Mutating a minibinder against a Bacillales kinase-domain protein

A histidine stood in a loop between a strand and a helix of the target, offering a ring that could both pack and form hydrogen bonds. The target was a phosphoribulokinase/uridine kinase domain-containing protein from Bacillales, possibly a single domain of it. All structures and outcomes here were computed predictions, and real binding may differ.

Target sequence: MKPIIVGIAGGSGSGKSTYCDIIAKELKDYQVDVVSTDDFYKKDLPKMISPVSNVEYDDFNHPDALDYNKLMEYLNNLLSAENPPEVVILEGIFTLYFEELRKMLDVKIFVDLDSDERMYRRISRNMKNWGVGFEEVATYYLDAAKHREIEFVLRTKNFADIVIHGNHLEGISKNIISCWISSMIRK

Starting binder sequence: MKKVKAILLPDGDLFFFDEDDPEYGAFATTENGTLILEPVSDDDDFDDDDYAELLSEYKKLGKLITFN

Folding the sequences together gives this model.
């Protein structure tokens, strides 16, 4: 049986990783593999010049930062395995960006949250986890990350089958989506 | 897995609901082939009586659908 492939995208701080865990939990009776694109970033990142400040940054939010060929090789090996999972959930900011990858997805989900709320969640996490100052994290976001998200991530919402709200992750959408996936498996 | 209930409204939109929990449900619209889910209400003053009234009105206007 061919795996059902689920894509979850959204801006950084939208709740996409949390929602991935929620959906996987709803599908606990199936063999589910979760794949995070975070595991496939290049070691040698592209550079960008901020359009606001002219400062140079590592370009974490450009699609070229992702080792796309390594990701696609991993996915193809997983899907062609002798005993593949019943469901693969692919999660990442670029999940809906690449046309070839989108064509593989049976279900396309975008987790939507306003940029100010996403920035707040990102800053709070980075200050707590890494001891980084508010100004450093906020400056990077405003100088660099925001522009790339607008250009390459937020517009991919239009490719989604379903858009959910990042403040409503435990709502009915988890049951709509899990019911949909289950119906595909049973066919 | 929790059963999914919705009311199909006359304009084609869907109201997904739980009988007792307004925070759970969502109003769904379609935009260029994409289904967009929004919370029923983000108003802190939206109480159980408000919800019961809203649900009663939608049940009168639309068709009840259950998904398995």
């Amino acid at each position: 049986m061919k795996p059902i492939i689920v894509g979850i995208a959204g801006g950084s701080g939208s709740g996409k990783s949390t929602y991935c865990d929620i959906i996987a939990k709803e599908l606990k009776d199936y063999q589910v593999d979760v794949v995070s694109t975070d595991d496939f970033y290049k070691k040698d990142l592209p550079k960008m010049i901020s359009p606001v400040s002219n400062v140079e940054y590592d370009d974490f939010n450009h699609p070229d930062a992702l080792d796309y060929n390594k990701l696609m090789e991993y996915l193809n090996n997983l899907l062609s395995a002798e005993n593949p999972p019943e469901v693969v959930i692919l999660e990442g900011i670029f999940t809906l960006y690449f046309e070839e990858l989108r064509k593989m997805l049976d279900v396309k989900i975008f987790v939507d949250l306003d940029s100010d709320e996403r920035m707040y969640r990102r800053i709070s996490r980075n200050m707590k986890n890494w001891g980084v100052g508010f100004e450093e994290v906020a400056t990077y976001y405003l100088d660099a990350a925001k522009h790339r998200e607008i250009e390459f991530v937020l517009r991919t919402k239009n490719f989604a089958d379903i858009v959910i709200h990042g403040n409503h992750l435990e709502g009915i959408s988890k049951n709509i989506i899990s019911c949909w996936i289950s119906s595909m498996i049973r066919k | 897995m929790k059963k999914v209930k919705a009311i199909l409204l006359p304009d084609g939109d869907l109201f997904f609901f739980d009988e007792d929990d307004p925070e759970y449900g969502a109003f769904a619209t379609t935009e260029n082939g994409t289904l967009i889910l929004e919370p029923v209400s983000d108003d802190d003053d939206f109480d159980d009586d408000d919800y019961a009234e809203l649900l009663s009105e939608y049940k009168k206007l639309g068709k009840l659908i259950t998904f398995n």

The 68-residue binder laid its fourth strand along target D161 to V163, while its V4, F16 and Y24 met the target helix carrying I172 and I176. Each round mutated the reference, meaning the best design so far. All mutations were in the binder, and residues numbered above 68 belong to the target.

In round 1, V4->T/E23->H/L35->I scored below the starting design. V4 had packed on N175 and I176, the backbone of E23 had bonded to H168, and L35 had rested on I162. The variant could not be placed reliably, so its contacts offered no explanation.

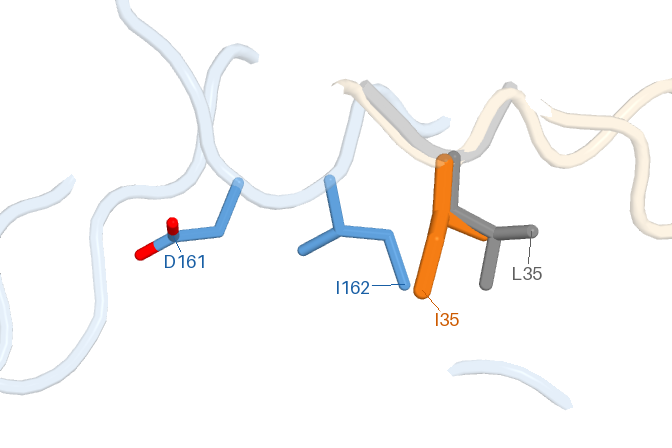
L35->I beside target D161 and I162, with the old side chain gray, the new one orange and target residues blue. These views use one predicted model apiece and draw its polar contacts as dashes; the text follows the consensus of the predictions, so the two can differ.

Round 2 tried F16->Y/L35->V, and predicted binding was reduced. No dependable pose emerged. F16 had lain against I172 and I176, where an added hydroxyl might be costly to bury, but its effect could not be separated from that of the valine.

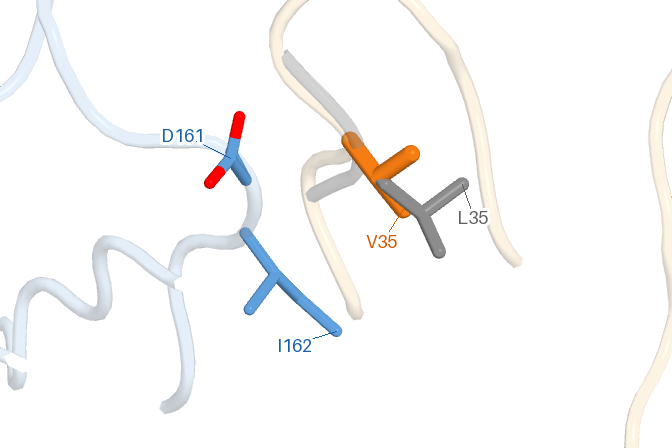
L35->V near target D161 and I162.

L37->V/P39->L, in round 3, was predicted to impair binding severely. L37 had packed on I162 and S173 and paired its backbone with V163, while P39 had touched H165 and H168. The model found no convincing arrangement for the altered strand.

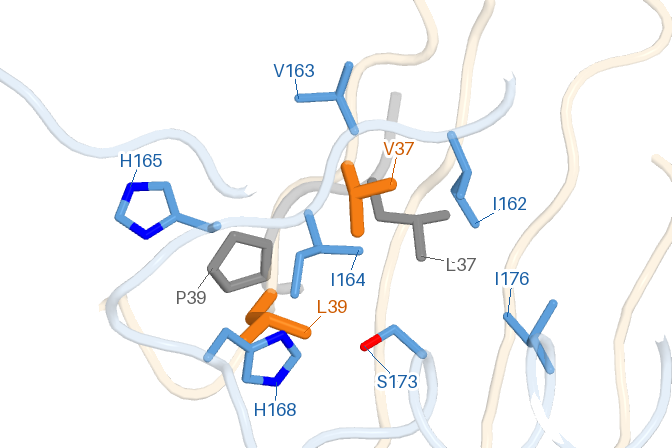
L37->V/P39->L laid onto the earlier pose, with target I162, V163, H165, H168 and S173.

Round 4 introduced K2->M/P39->Y, which improved predicted binding and became the reference. M2 packed on N175, which lysine had only grazed. Y39 kept proline's contact with H168, traded H165 for G171 and I172, and hydrogen-bonded to the I172 backbone. Elsewhere, binder D42 gained a bond to H168, while Y24 lost its bonds to I172 and N175. Tyrosine's reach and polar tip plausibly suited this junction of loop and helix, though either mutation could have contributed.

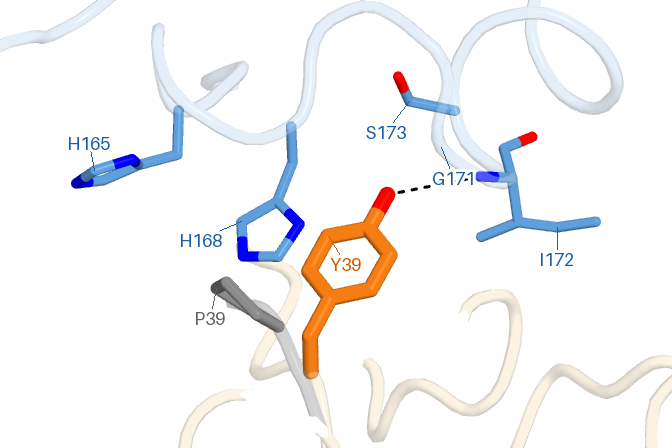
P39->Y among target H165, H168, G171, I172 and S173.

With Y24->R/L37->P/D42->N, the round 5 variant was far less likely to bind, by the model, and its placement was uncertain. In the reference, Y24 bonded to K174, L37 packed on S173 and I176, and D42 held H168. Proline may have distorted the strand, and arginine may have been repelled by K174.

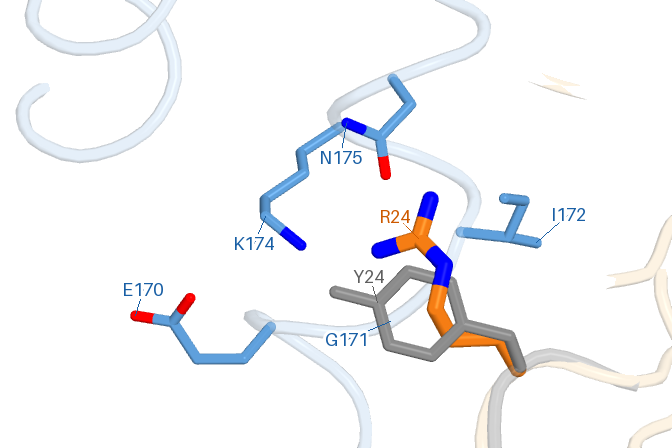
Y24->R laid onto the earlier pose, near target I172, K174 and N175.

Round 6, Y24->H/Y39->S/D42->T, scored far below the reference. H24 only brushed I172, S39 retained just the H168 contact, and T42 had no lasting hold on the target. The new side chains apparently left much of the loop and the start of the helix uncovered.

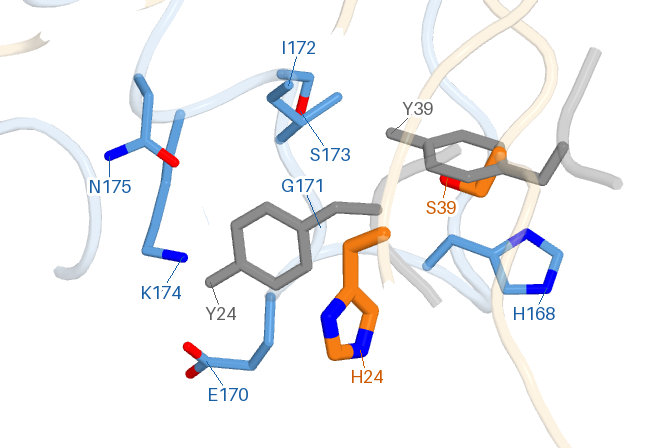
Y39->S and Y24->H with target H168, G171, I172 and K174.

Y39->L stood alone in round 7 and greatly reduced predicted binding, leaving no trustworthy pose. This isolated the value of Y39. Leucine is hydrophobic but has neither an aromatic ring nor a hydroxyl, so it probably could not replace tyrosine's packing and hydrogen bonding between H168 and I172.

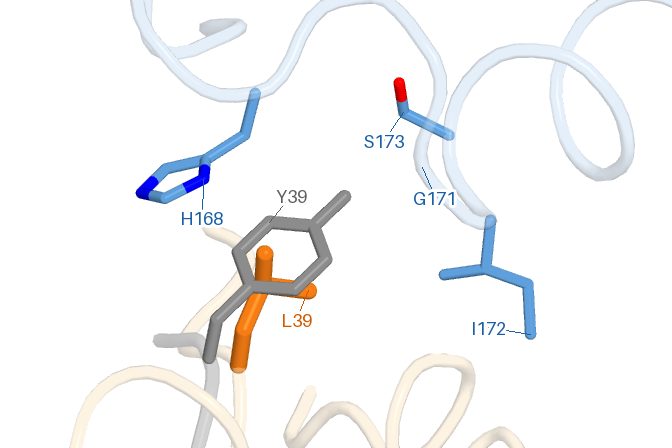
Y39->L beside target H168, G171, I172 and S173.

Round 8 made F16->I/G33->N, expected to be a weaker binder. I16 packed on I172 and I176 as phenylalanine had, and N33, like glycine, hardly met A160 and D161. The contacts did not explain the decline.

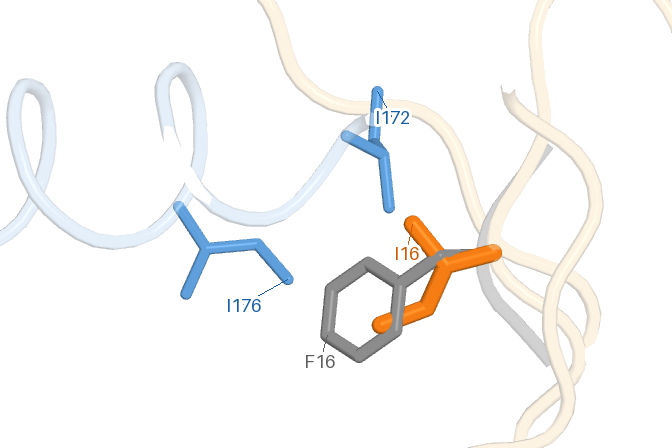
F16->I against target I172 and I176.

M2->T/Y24->K/Y39->T scored below the reference in round 9. T2 still touched N175. K24 stayed on I172 and bonded to N175 instead of K174, whose positive charge now lay close to its own. T39 reached only H168, and in light of round 7, losing that tyrosine was a likely cost.

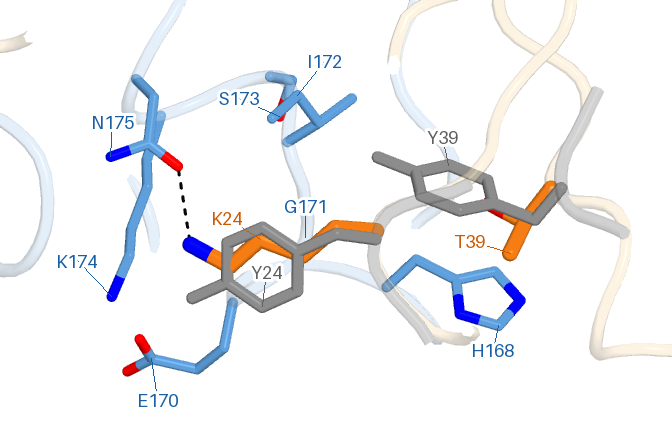
Y24->K and Y39->T with target H168, I172, K174 and N175.

In round 10, L35->D was predicted to impair binding sharply, and the model could not settle on a complex. L35 had packed on I162 while its backbone paired with D161 and V163. Aspartate, a poor strand former, presumably suffered from bringing a negative charge beside both the nonpolar I162 and the acidic D161.

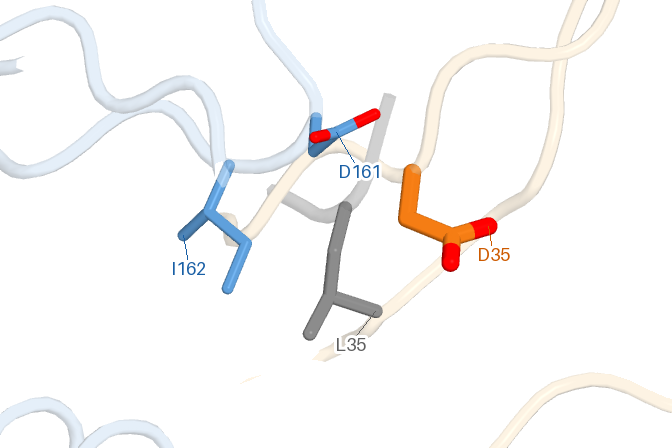
L35->D next to target D161 and I162.

Round 11 combined Y24->F/D42->N, giving a design much less likely to bind, by the model. Its pose was unresolved. Phenylalanine lacks the hydroxyl that could bond to K174, and asparagine removed the charge beside H168, so either modest change might have mattered.

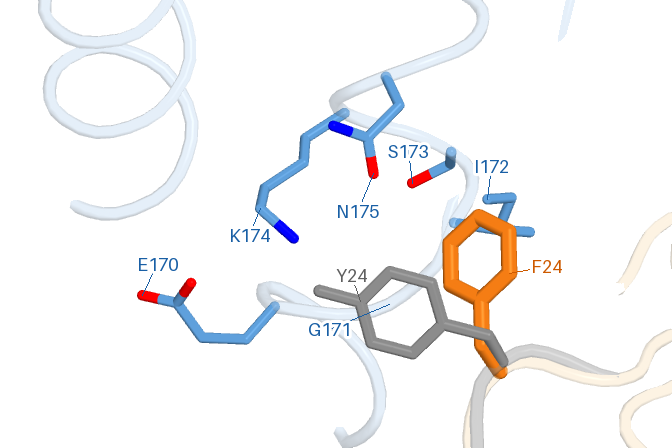
Y24->F laid onto the earlier pose, beside target I172, K174 and N175.

L35->V, by itself in round 12, scored above the reference and was carried forward. V35 kept the backbone bonds to D161 and V163 and the packing on I162, and binder Y39 gained a bond to the H165 backbone. Valine's preference for strands may have steadied the pairing. The same mutation had been part of a losing pair in round 2, which suggested that its partner or the surrounding sequence mattered there.

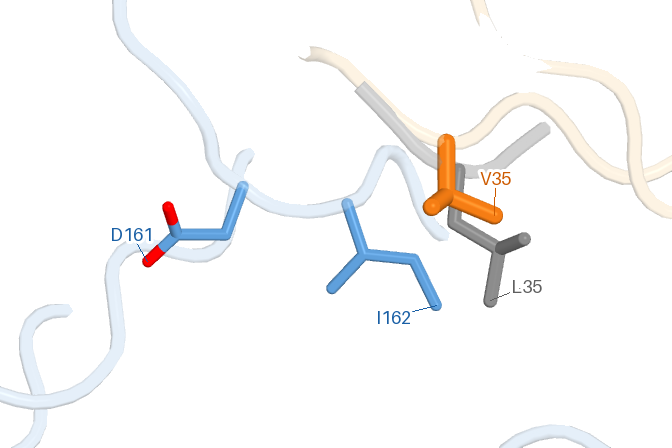
L35->V alongside target D161 and I162.

Round 13 brought Y24->S/F67->M, and predicted binding was reduced. Y24 had by now been packing on G171, I172 and N175, whereas serine scarcely reached I172, and Y39 lost bonds to H165 and S173. Position 67 only skimmed C179 with either side chain, making the shortened residue 24 the likelier cause.

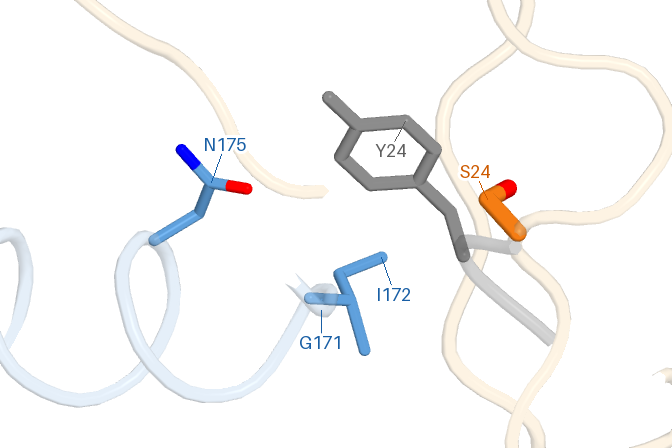
Y24->S near target G171, I172 and N175.

The round 14 variant, Y24->K/I36->L/A52->E, was expected to be a stronger binder and became the reference. K24 packed on G171 and I172 and bonded to N175, despite the like charge of K174. L36 kept isoleucine's contact with V163, and position 52 still had no stable target contact. Binder M2 gained packing on target L27, V4 on I172 and L37 on S173, although Y39 gave up some hydrogen bonding. Lysine's long stem and polar tip may have suited the helix, but no single mutation could be credited.

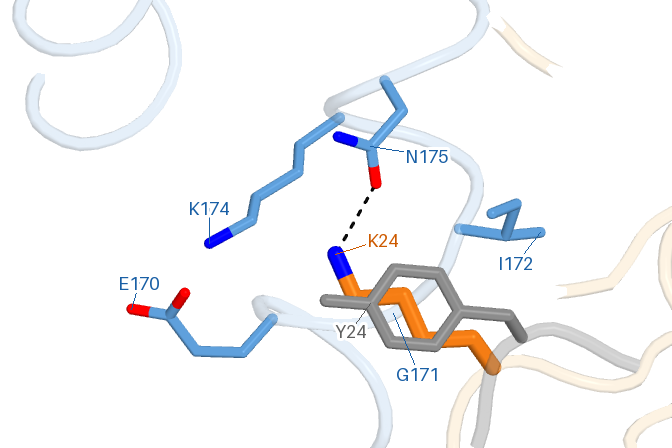
Y24->K among target E170, G171, I172, K174 and N175.

In round 15, K24->D/L36->A/S41->M scored far below the reference. D24 packed on I172 and bonded to its backbone but no longer to N175. A36 nearly lost V163, and M41 lost serine's faint touch on H168. Packing by binder M2, V4 and T34 also thinned, so any relief of charge repulsion seemed to be outweighed.

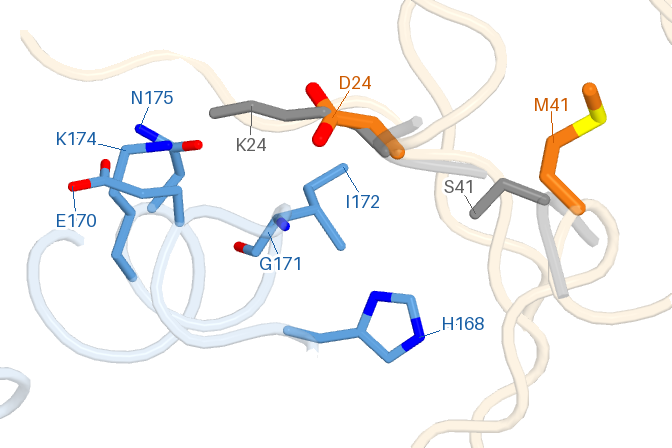
K24->D and S41->M with target H168, I172, K174 and N175.

K24->Y/L36->F, in round 16, was predicted to impair binding. Y24 bonded to K174 rather than N175, F36 remained on V163, and binder M2 came away from target L27, S178 and C179. The bulkier rings may have shifted the binder enough to loosen its N-terminal end.

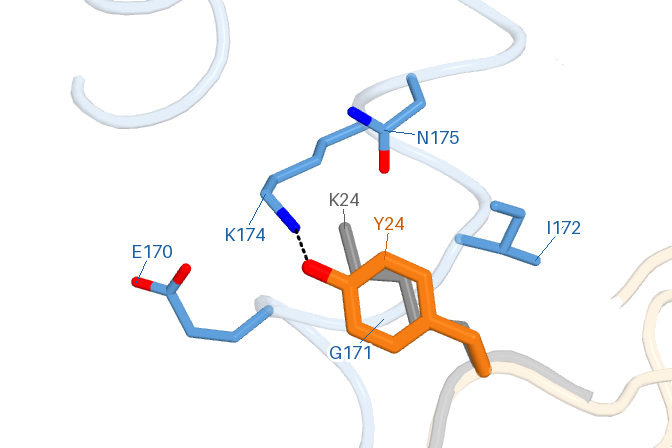
K24->Y beside target G171, I172, K174 and N175.

Round 17 tested F17->Y/D42->S, which the model rated less likely to bind. Position 17 remained at the fringe of I172. S42 kept a hydrogen bond to H168 but lost aspartate's packing there, and V4 slipped off I172. A hydrogen bond alone may not have replaced what aspartate offered the histidine.

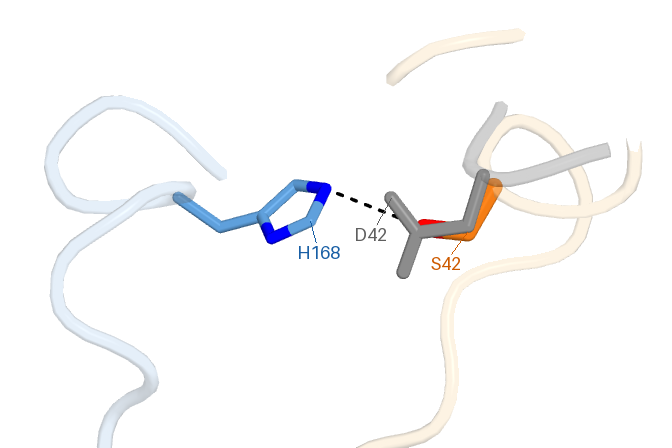
D42->S next to target H168.

With G33->K/V35->Y/D42->Q in round 18, predicted binding was greatly reduced. K33 stayed marginal to A160 and D161, and Y35 preserved valine's strand contacts, but Q42 let go of H168. Binder M2 also lost target L27, and V4 lost I172. Releasing the histidine or crowding the strand could have been responsible.

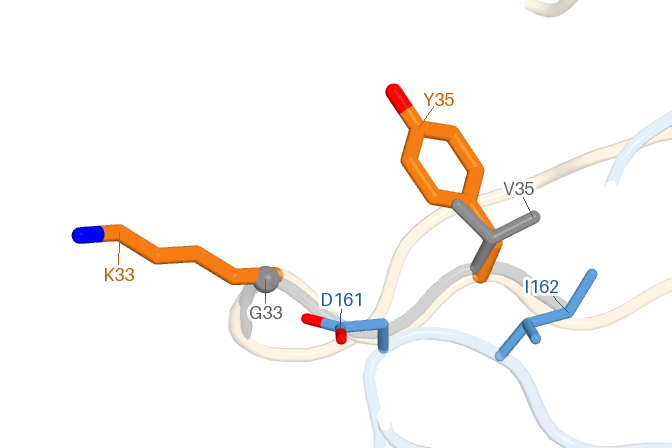
V35->Y and G33->K near target D161 and I162.

The best design was that of round 14, which carried K2->M/Y24->K/L35->V/I36->L/P39->Y/A52->E. It scored far above the start and had a confidently predicted interface.

Final binder sequence: MMKVKAILLPDGDLFFFDEDDPEKGAFATTENGTVLLEYVSDDDDFDDDDYEELLSEYKKLGKLITFN

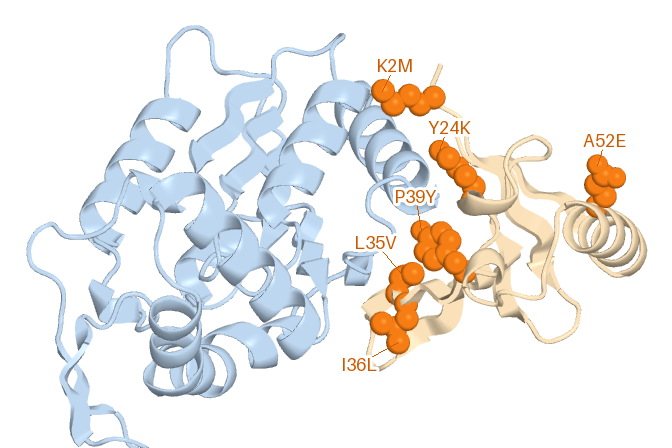
The final complex, with the target pale blue, the binder pale orange and side chains that differ from the start as orange spheres.

Overall, the predictions favored a binder that engaged the target's strand, loop and helix together. Along the strand, they favored a compact nonpolar valine at binder position 35, paired with D161 and V163, with T34 on A160 and I162 and a leucine at 36 on V163. Around target H168, they favored tyrosine at 39 and aspartate at 42. The helix was covered by hydrophobic side chains at binder positions 2, 4, 16 and 37, plus a long, polar-tipped residue at 24. Only the preferences at 35 and 39 rested on single mutations, and the clearest things to avoid were aspartate at 35 and leucine at 39. The combined mutations also argued, less firmly, against proline at 37, short side chains at 24, 36 or 39, and replacing D42.